A tyrosine on a surface loop is the landmark of this site on an acyl-CoA thioesterase from Oceanospirillales. An 82-residue minibinder lays its second helix against that ring and the neighboring strands.

Target sequence: MNATQHSEYSLTLTQAIQWGEMDSFNHVNNTVYFKYFENARIAYFDKTGINQLMQLKKVGPILGSTECKFLAPLTYPDTIDICTRITAIKSKRFTMQYMVYSQQLEKAVAIGSGEIIYFDYLNSQTAEIPQEILENINHIESKRLAL

Starting binder: NEEESAKEFAKIFDPDGDDDPETLLNIMQQAFRISLEIIEEEYEKKGDSKEGLEFARKVLSKQKENFPLLLAYIAIKLKEQQ

Folding the sequences together gives this model.
Amino acid sequence: MNATQHSEYSLTLTQAIQWGEMDSFNHVNNTVYFKYFENARIAYFDKTGINQLMQLKKVGPILGSTECKFLAPLTYPDTIDICTRITAIKSKRFTMQYMVYSQQLEKAVAIGSGEIIYFDYLNSQTAEIPQEILENINHIESKRLAL
Amino acid sequence: NEEESAKEFAKIFDPDGDDDPETLLNIMQQAFRISLEIIEEEYEKKGDSKEGLEFARKVLSKQKENFPLLLAYIAIKLKEQQ
């Protein structure tokens, strides 16, 4: 599996980078890449019903850890593809993997991952991933694997 | 014993034992912040009602039960790093 190929991911979010994301070295600040990951994660979650179930039952995801490997800098103007997938699904957690691709540079500029833990906010404890959510995740990921 | 009981309860947060103490602390901090947001939203929906205050009290009561056990578990994990 090549972590820098679009075909290795299940969802792609395309967005322009913003001039205000640049630091004093004329590159997107390294901390901004975690915001890119968050944007793609939210977009994925919207397709699964995670946000709706969170509103109804107060059971939903929490970000346990996140990491980024920086491969090349981004400079304004550019349009990026933020690719994501879910792997390593356990009863109460899963891993998300990310790739940020620069359309201007025509290459991946970052890869990363995050651990997502399911949490019951009413009872302040971890929770099993709801079966409906697991089914929706598996549906999205099975489309990628069928290609 | 208290240490074994803390380990058993804290595995609710870290069932595979894979998370380091900083990760566990971050999870607790996020859980607390998000729970406060939930309480605020439900209180606003209920319009400063007795129902809204009871919802807040119930959530905070569960935090009061569970977060000390998680803190004890984090302390154990910190000792294991030494």

All structures here are predicted, and each effect comes from comparing computed interfaces, not from measurement. Every candidate mutates the incumbent, the best binder so far.

## Candidate 1

Q: What does p.Asp14Trp do in the loop after the binder's first helix?

A: It brings a predicted gain and becomes the incumbent. Aspartate only grazes target Arg93, and tryptophan only grazes target Lys92 and Thr126. Elsewhere, binder Asp16 gains a hydrogen bond to target Ser91 and binder Gln63 settles against target Ser124, while binder Ile12 and Phe13 lose contacts. The benefit may come from the loop repositioning.

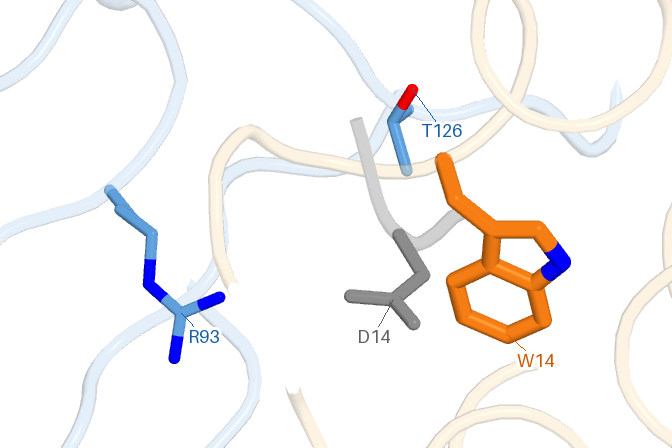
The p.Asp14Trp site, with the old side chain gray, the new one orange, and target Arg93 and Thr126 blue. These views use one predicted model apiece and draw its polar contacts as dashes; only those that persist from model to model count as bonds in the text.

## Candidate 2

Q: How does p.Phe32Met fare in the second helix?

A: Computed binding holds about level, and the incumbent stays. Neither side chain keeps steady contact with the target.

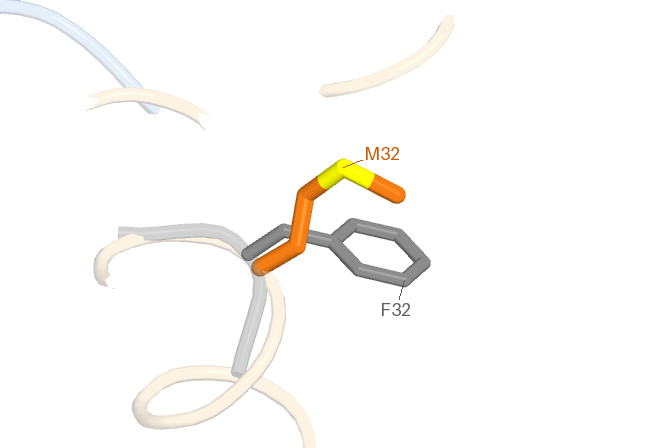
The p.Phe32Met site, with no target residue close enough to draw.

## Candidate 3

Q: What follows from p.Phe13Leu in the first helix?

A: A predicted loss. Like phenylalanine, leucine rests against target Gln125 and hydrogen-bonds through its backbone to target Thr126. Binder Gln63 stops packing against target Ser124, but the contacts offer no firm explanation.

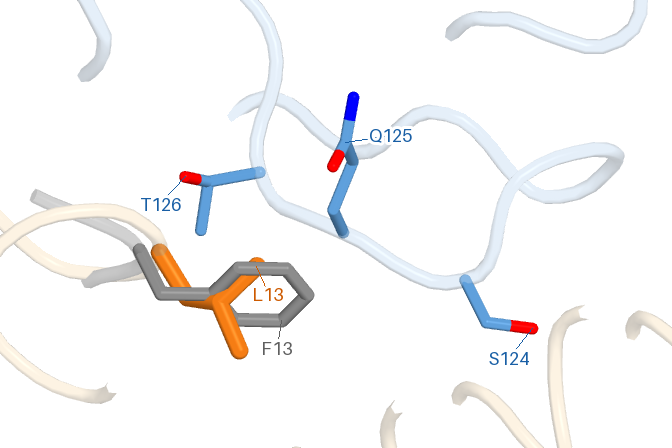
The p.Phe13Leu site with target Ser124, Gln125 and Thr126.

## Candidate 4

Q: What if p.Asp18Glu lengthens an acidic side chain in the binder's loop?

A: Computed binding goes down. Aspartate has no steady partner in the incumbent, whereas glutamate forms a salt bridge with target Arg93. That seemingly favorable contact leaves the loss unexplained.

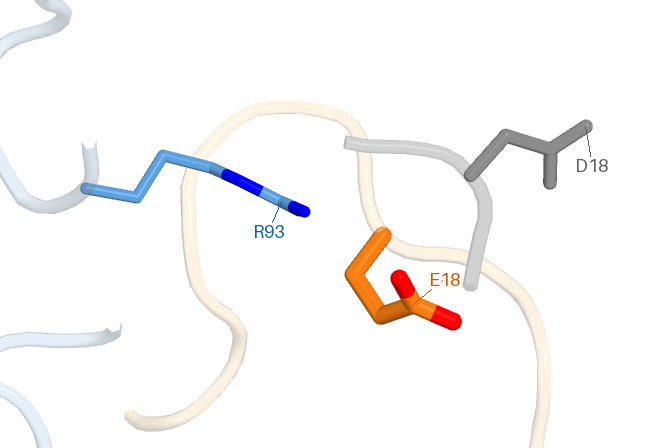
The p.Asp18Glu site with target Arg93.

## Candidate 5

Q: How does the first helix take p.Phe13Tyr?

A: The prediction is essentially unchanged. Tyrosine keeps the contacts with target Gln125 and Thr126. Binder Gln63 loses its packing here too, so leucine's setback more plausibly reflects the missing aromatic ring.

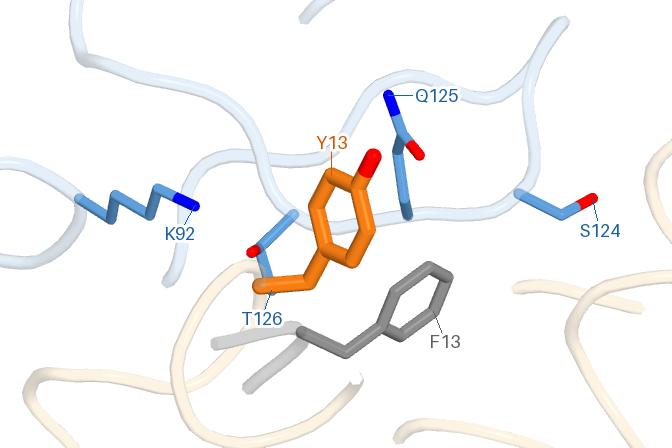
The p.Phe13Tyr site with target Lys92, Ser124, Gln125 and Thr126.

## Candidate 6

Q: What does p.Ile34Ala do in the second helix?

A: It gives a predicted loss. Both residues touch target Tyr121, but alanine probably covers less of the ring with nonpolar surface.

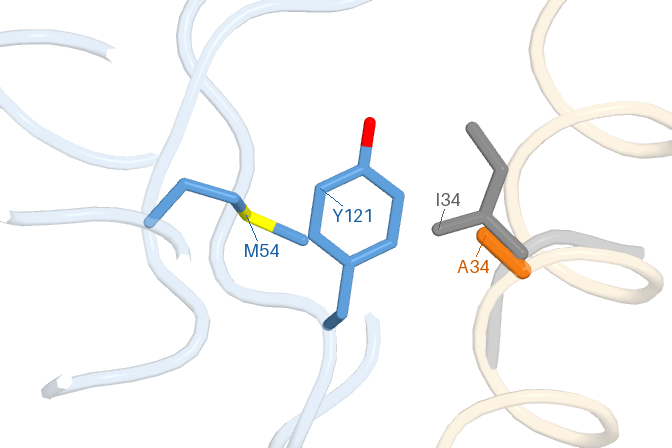
The p.Ile34Ala site with target Met54 and Tyr121.

## Candidate 7

Q: And p.Asn26Ala, earlier in that helix?

A: Computed binding falls. Asparagine hydrogen-bonds to the backbone of target Gly64, while alanine makes no lasting contact. An amide can satisfy a strand's exposed backbone and a methyl group cannot, which likely accounts for the difference.

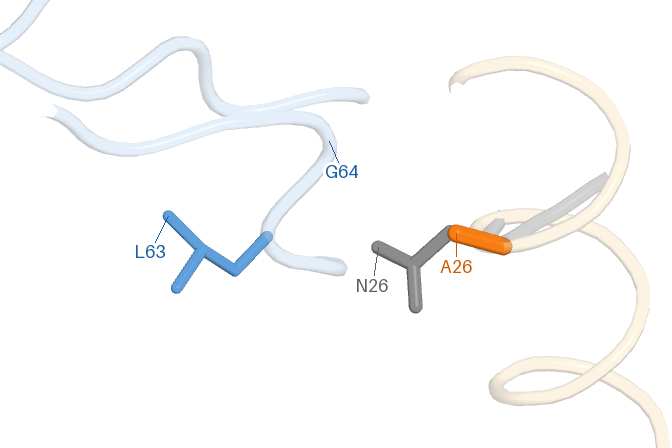
The p.Asn26Ala site with target Leu63 and Gly64.

## Candidate 8

Q: What happens with p.Gly17Ala in the binder's loop?

A: The result is a large predicted loss. Glycine merely brushes target Arg93 and alanine has no steady partner, so direct contacts explain little. The loop may need a backbone shape that glycine adopts more easily.

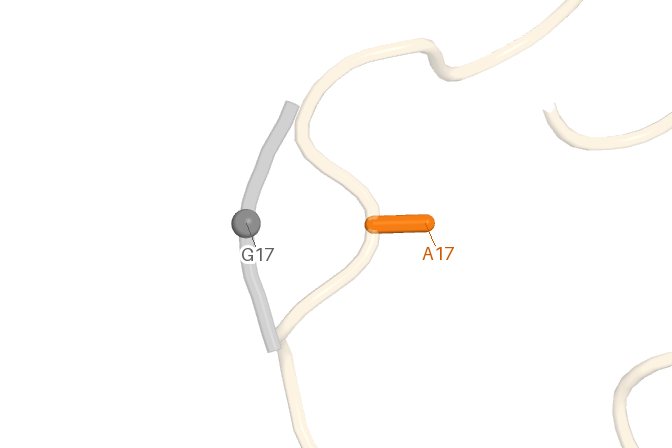
The p.Gly17Ala site, with the old binder laid onto the new pose and no target residue near enough to draw.

## Candidate 9

Q: How does p.Asp19Tyr fare farther along the loop?

A: Computed binding goes down. Aspartate's salt bridge with target Arg93 gives way to a hydrogen bond with that arginine and packing against it and target Ile117. The added surface apparently cannot replace the charge pairing.

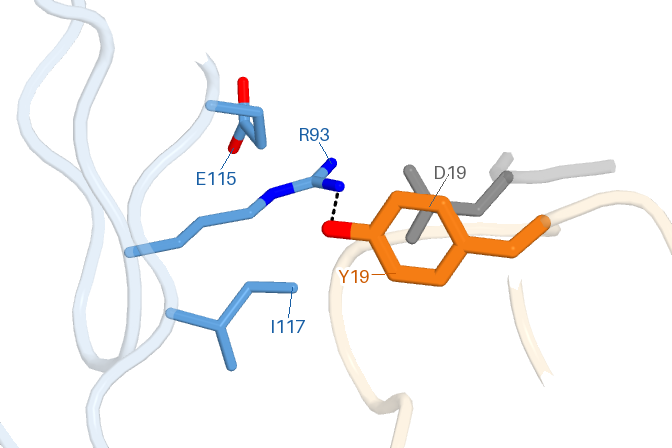
The p.Asp19Tyr site with target Arg93, Glu115 and Ile117.

## Candidate 10

Q: What comes of p.Pro15Tyr in the same loop?

A: It produces a predicted loss. Proline sits against target Ile117; tyrosine instead lies along target Lys90 and Lys92 and hydrogen-bonds to target Ser91. Giving up proline's nonpolar contact, its rigidity or both may be the cost.

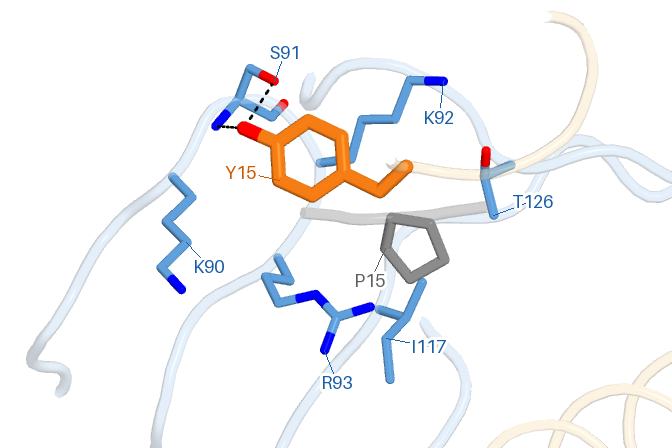
The p.Pro15Tyr site with target Lys90, Ser91, Lys92, Arg93, Ile117 and Thr126.

## Candidate 11

Q: What does p.Ala31Leu do midway along the second helix?

A: Computed binding drops sharply. Alanine meets target Phe119, and leucine reaches target Ile62 and Tyr121 as well. Despite these added contacts, its bulk may keep the helix from seating well.

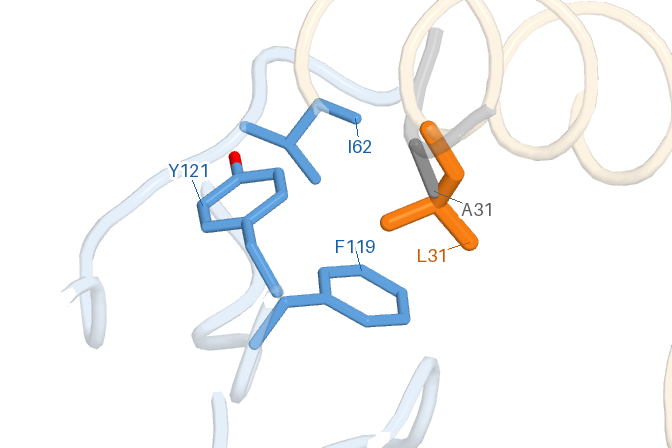
The p.Ala31Leu site with target Ile62, Phe119 and Tyr121.

## Candidate 12

Q: And p.Ser35Ile, one turn later?

A: The predicted loss is large. Serine hydrogen-bonds to the backbone of target Tyr121, whereas isoleucine only leans on that residue. A branched hydrocarbon probably crowds the spot and leaves the backbone without its polar partner.

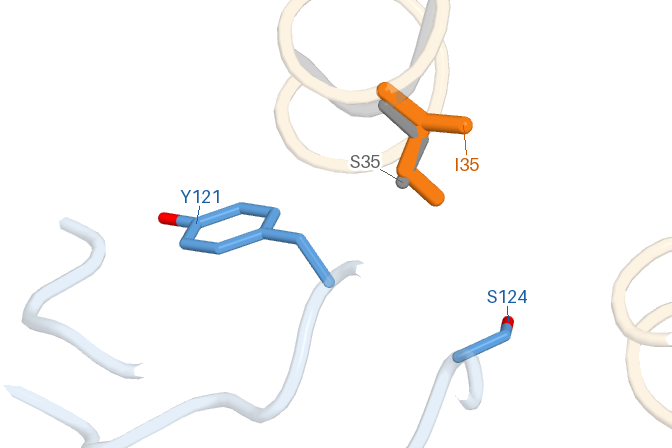
The p.Ser35Ile site with target Tyr121 and Ser124.

## Candidate 13

Q: How does the second helix take p.Ala31Gly?

A: Computed binding goes up, and the new incumbent carries p.Asp14Trp + p.Ala31Gly. Where alanine presses on target Phe119, glycine only skims target Ile62, Phe119 and Tyr121. Binder Lys11 and Ile12 gain backbone hydrogen bonds to target Lys92 and Thr126, respectively, though binder Ile27 loses touch with target Ile62. Together with the leucine result, this suggests that less bulk here lets the binder settle better.

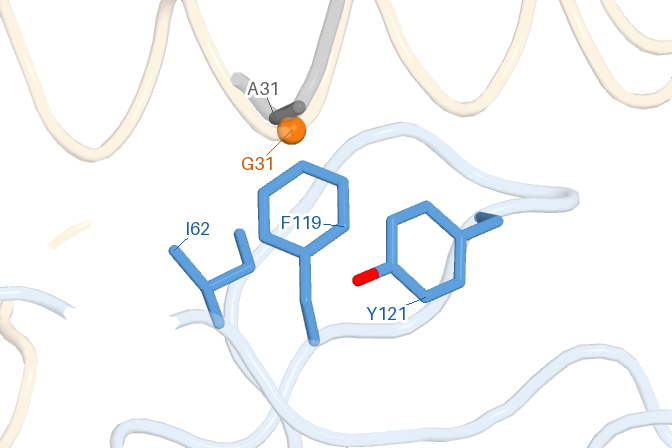
The p.Ala31Gly site with target Ile62, Phe119 and Tyr121.

## Candidate 14

Q: What follows from p.Asp16Val in the binder's loop?

A: A steep predicted loss. Aspartate nestles among target Lys90, Lys92 and Arg93 and hydrogen-bonds to target Ser91, including its backbone. Valine hardly reaches target Arg93. This positively charged patch appears to favor an acidic hydrogen-bond acceptor.

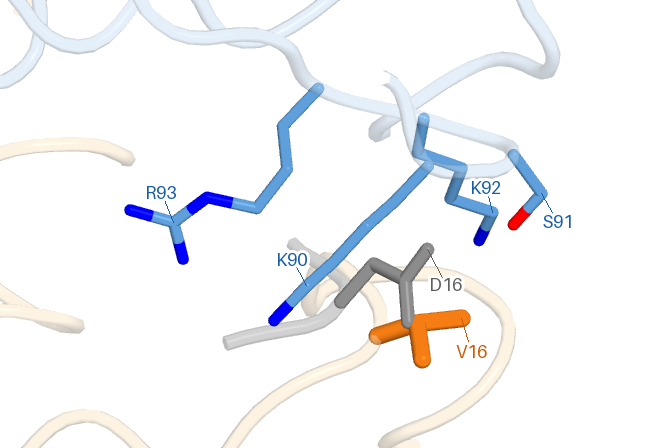
The p.Asp16Val site with target Lys90, Ser91, Lys92 and Arg93.

## Candidate 15

Q: What does p.Gln63Ile do in the third helix?

A: Computed binding scarcely moves. Glutamine's hydrogen bond to target Ser124 becomes a glancing touch. Binder Ser35 picks up a hydrogen bond to that same serine, perhaps compensating.

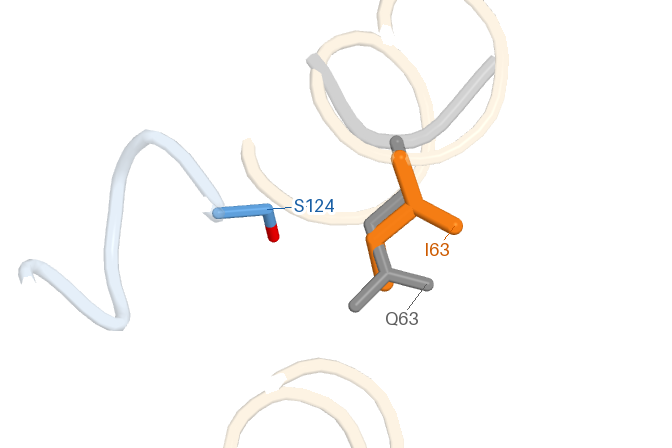
The p.Gln63Ile site with target Ser124.

## Candidate 16

Q: How does p.Ile34Thr fare in the second helix?

A: It is predicted to be about neutral. Threonine retains isoleucine's packing against target Tyr121. Its branched shape may supply what alanine lacks, although alanine's result comes from an earlier incumbent.

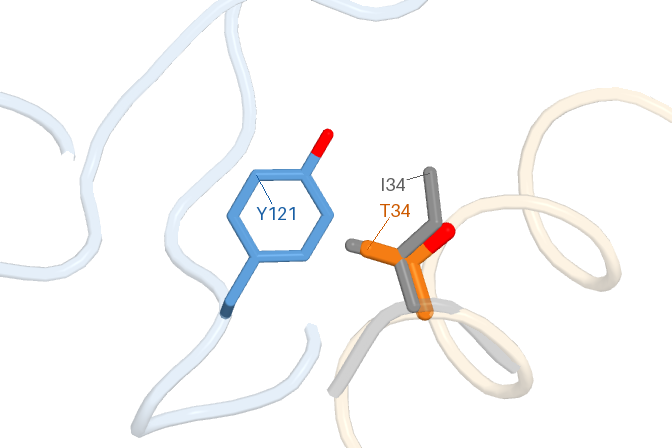
The p.Ile34Thr site with target Tyr121.

## Candidate 17

Q: What if p.Ala10Phe adds a ring to the first helix?

A: There is no clear predicted gain or loss. Alanine just brushes target Lys92, and phenylalanine finds no steady partner, so the ring seems to go unused.

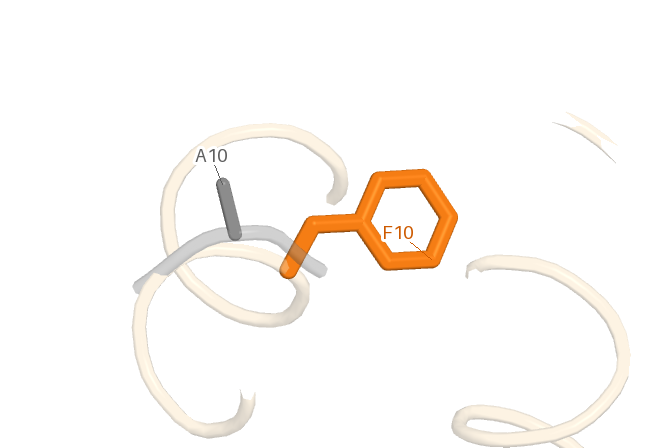
The p.Ala10Phe site, with no target residue close enough to draw.

## Candidate 18

Q: What comes of p.Pro68Lys in the third helix?

A: Computed binding declines. Neither residue steadily touches the target, but binder Trp14 loses its backbone hydrogen bond to target Thr126, and binder Ile38 parts from target Met54. The effect is presumably indirect.

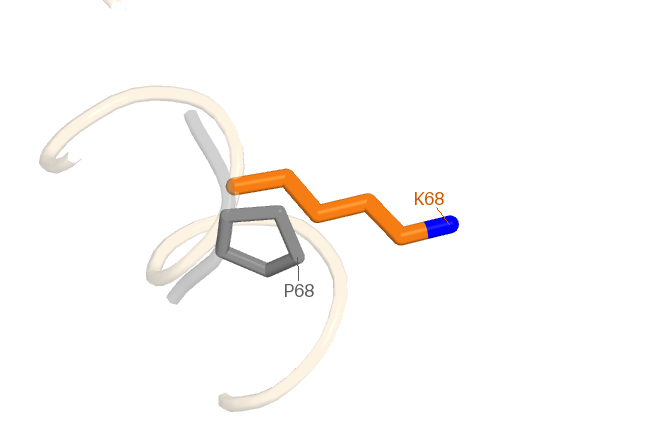
The p.Pro68Lys site, with no target residue near enough to draw.

## Candidate 19

Q: What does p.Glu42Pro do late in the second helix?

A: It causes a large predicted loss. Glutamate forms a salt bridge with target Lys58; the proline variant cannot be placed reliably, so its contacts are unknown. Proline removes the charge and probably disrupts the helix, and these effects cannot be separated here.

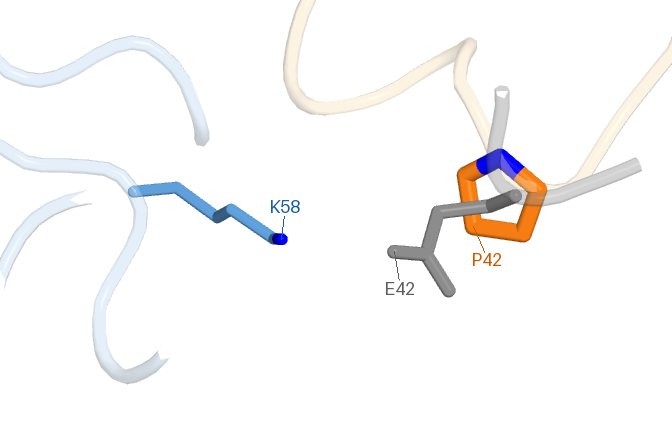
The p.Glu42Pro variant laid onto the earlier design's pose, with target Lys58.

## The final design

The best design is candidate 13, p.Asp14Trp + p.Ala31Gly. It shows a large predicted gain over the start and has a confidently modelled interface.

Final binder: NEEESAKEFAKIFWPDGDDDPETLLNIMQQGFRISLEIIEEEYEKKGDSKEGLEFARKVLSKQKENFPLLLAYIAIKLKEQQ

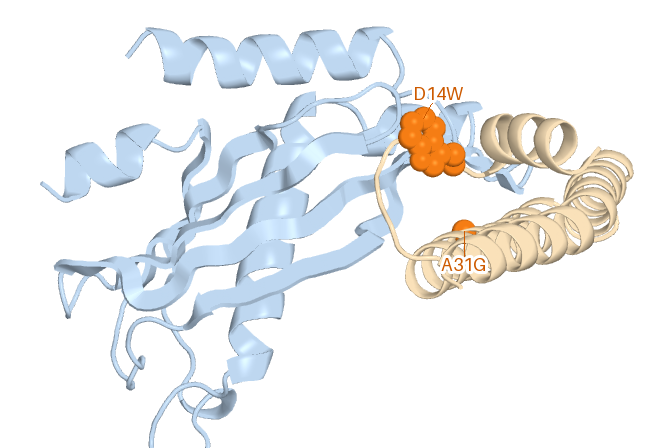
The final complex, with the target pale blue, the binder pale orange and the side chains that differ from the start as orange spheres.

## What this target wants

In the binder's loop, the predictions favor Asp16 and Asp19 facing the target's basic stretch from Lys90 to Arg93. They also favor Trp14, Pro15 and Gly17, probably in part for the loop's shape, and an aromatic residue just before them at position 13.

Along the second helix, they favor minimal bulk at position 31, opposite target Phe119, with glycine ahead of alanine and leucine far behind. Binder Asn26 and Ser35 are preferred to the nonpolar replacements tried, likely because they can bond to target backbone. A branched residue at position 34 suits target Tyr121. Binder Ile27, Gln30 and Ile38 and the third helix's Phe55 and Asn66 also contact the target, but their preferences are untested.

The predictions argue against bulky hydrocarbons at binder positions 31 and 35, against replacing the loop's glycine or its engaged aspartates, and against proline in place of Glu42. Extra contacts alone are a poor guide here, since several mutations add them while computed binding goes down.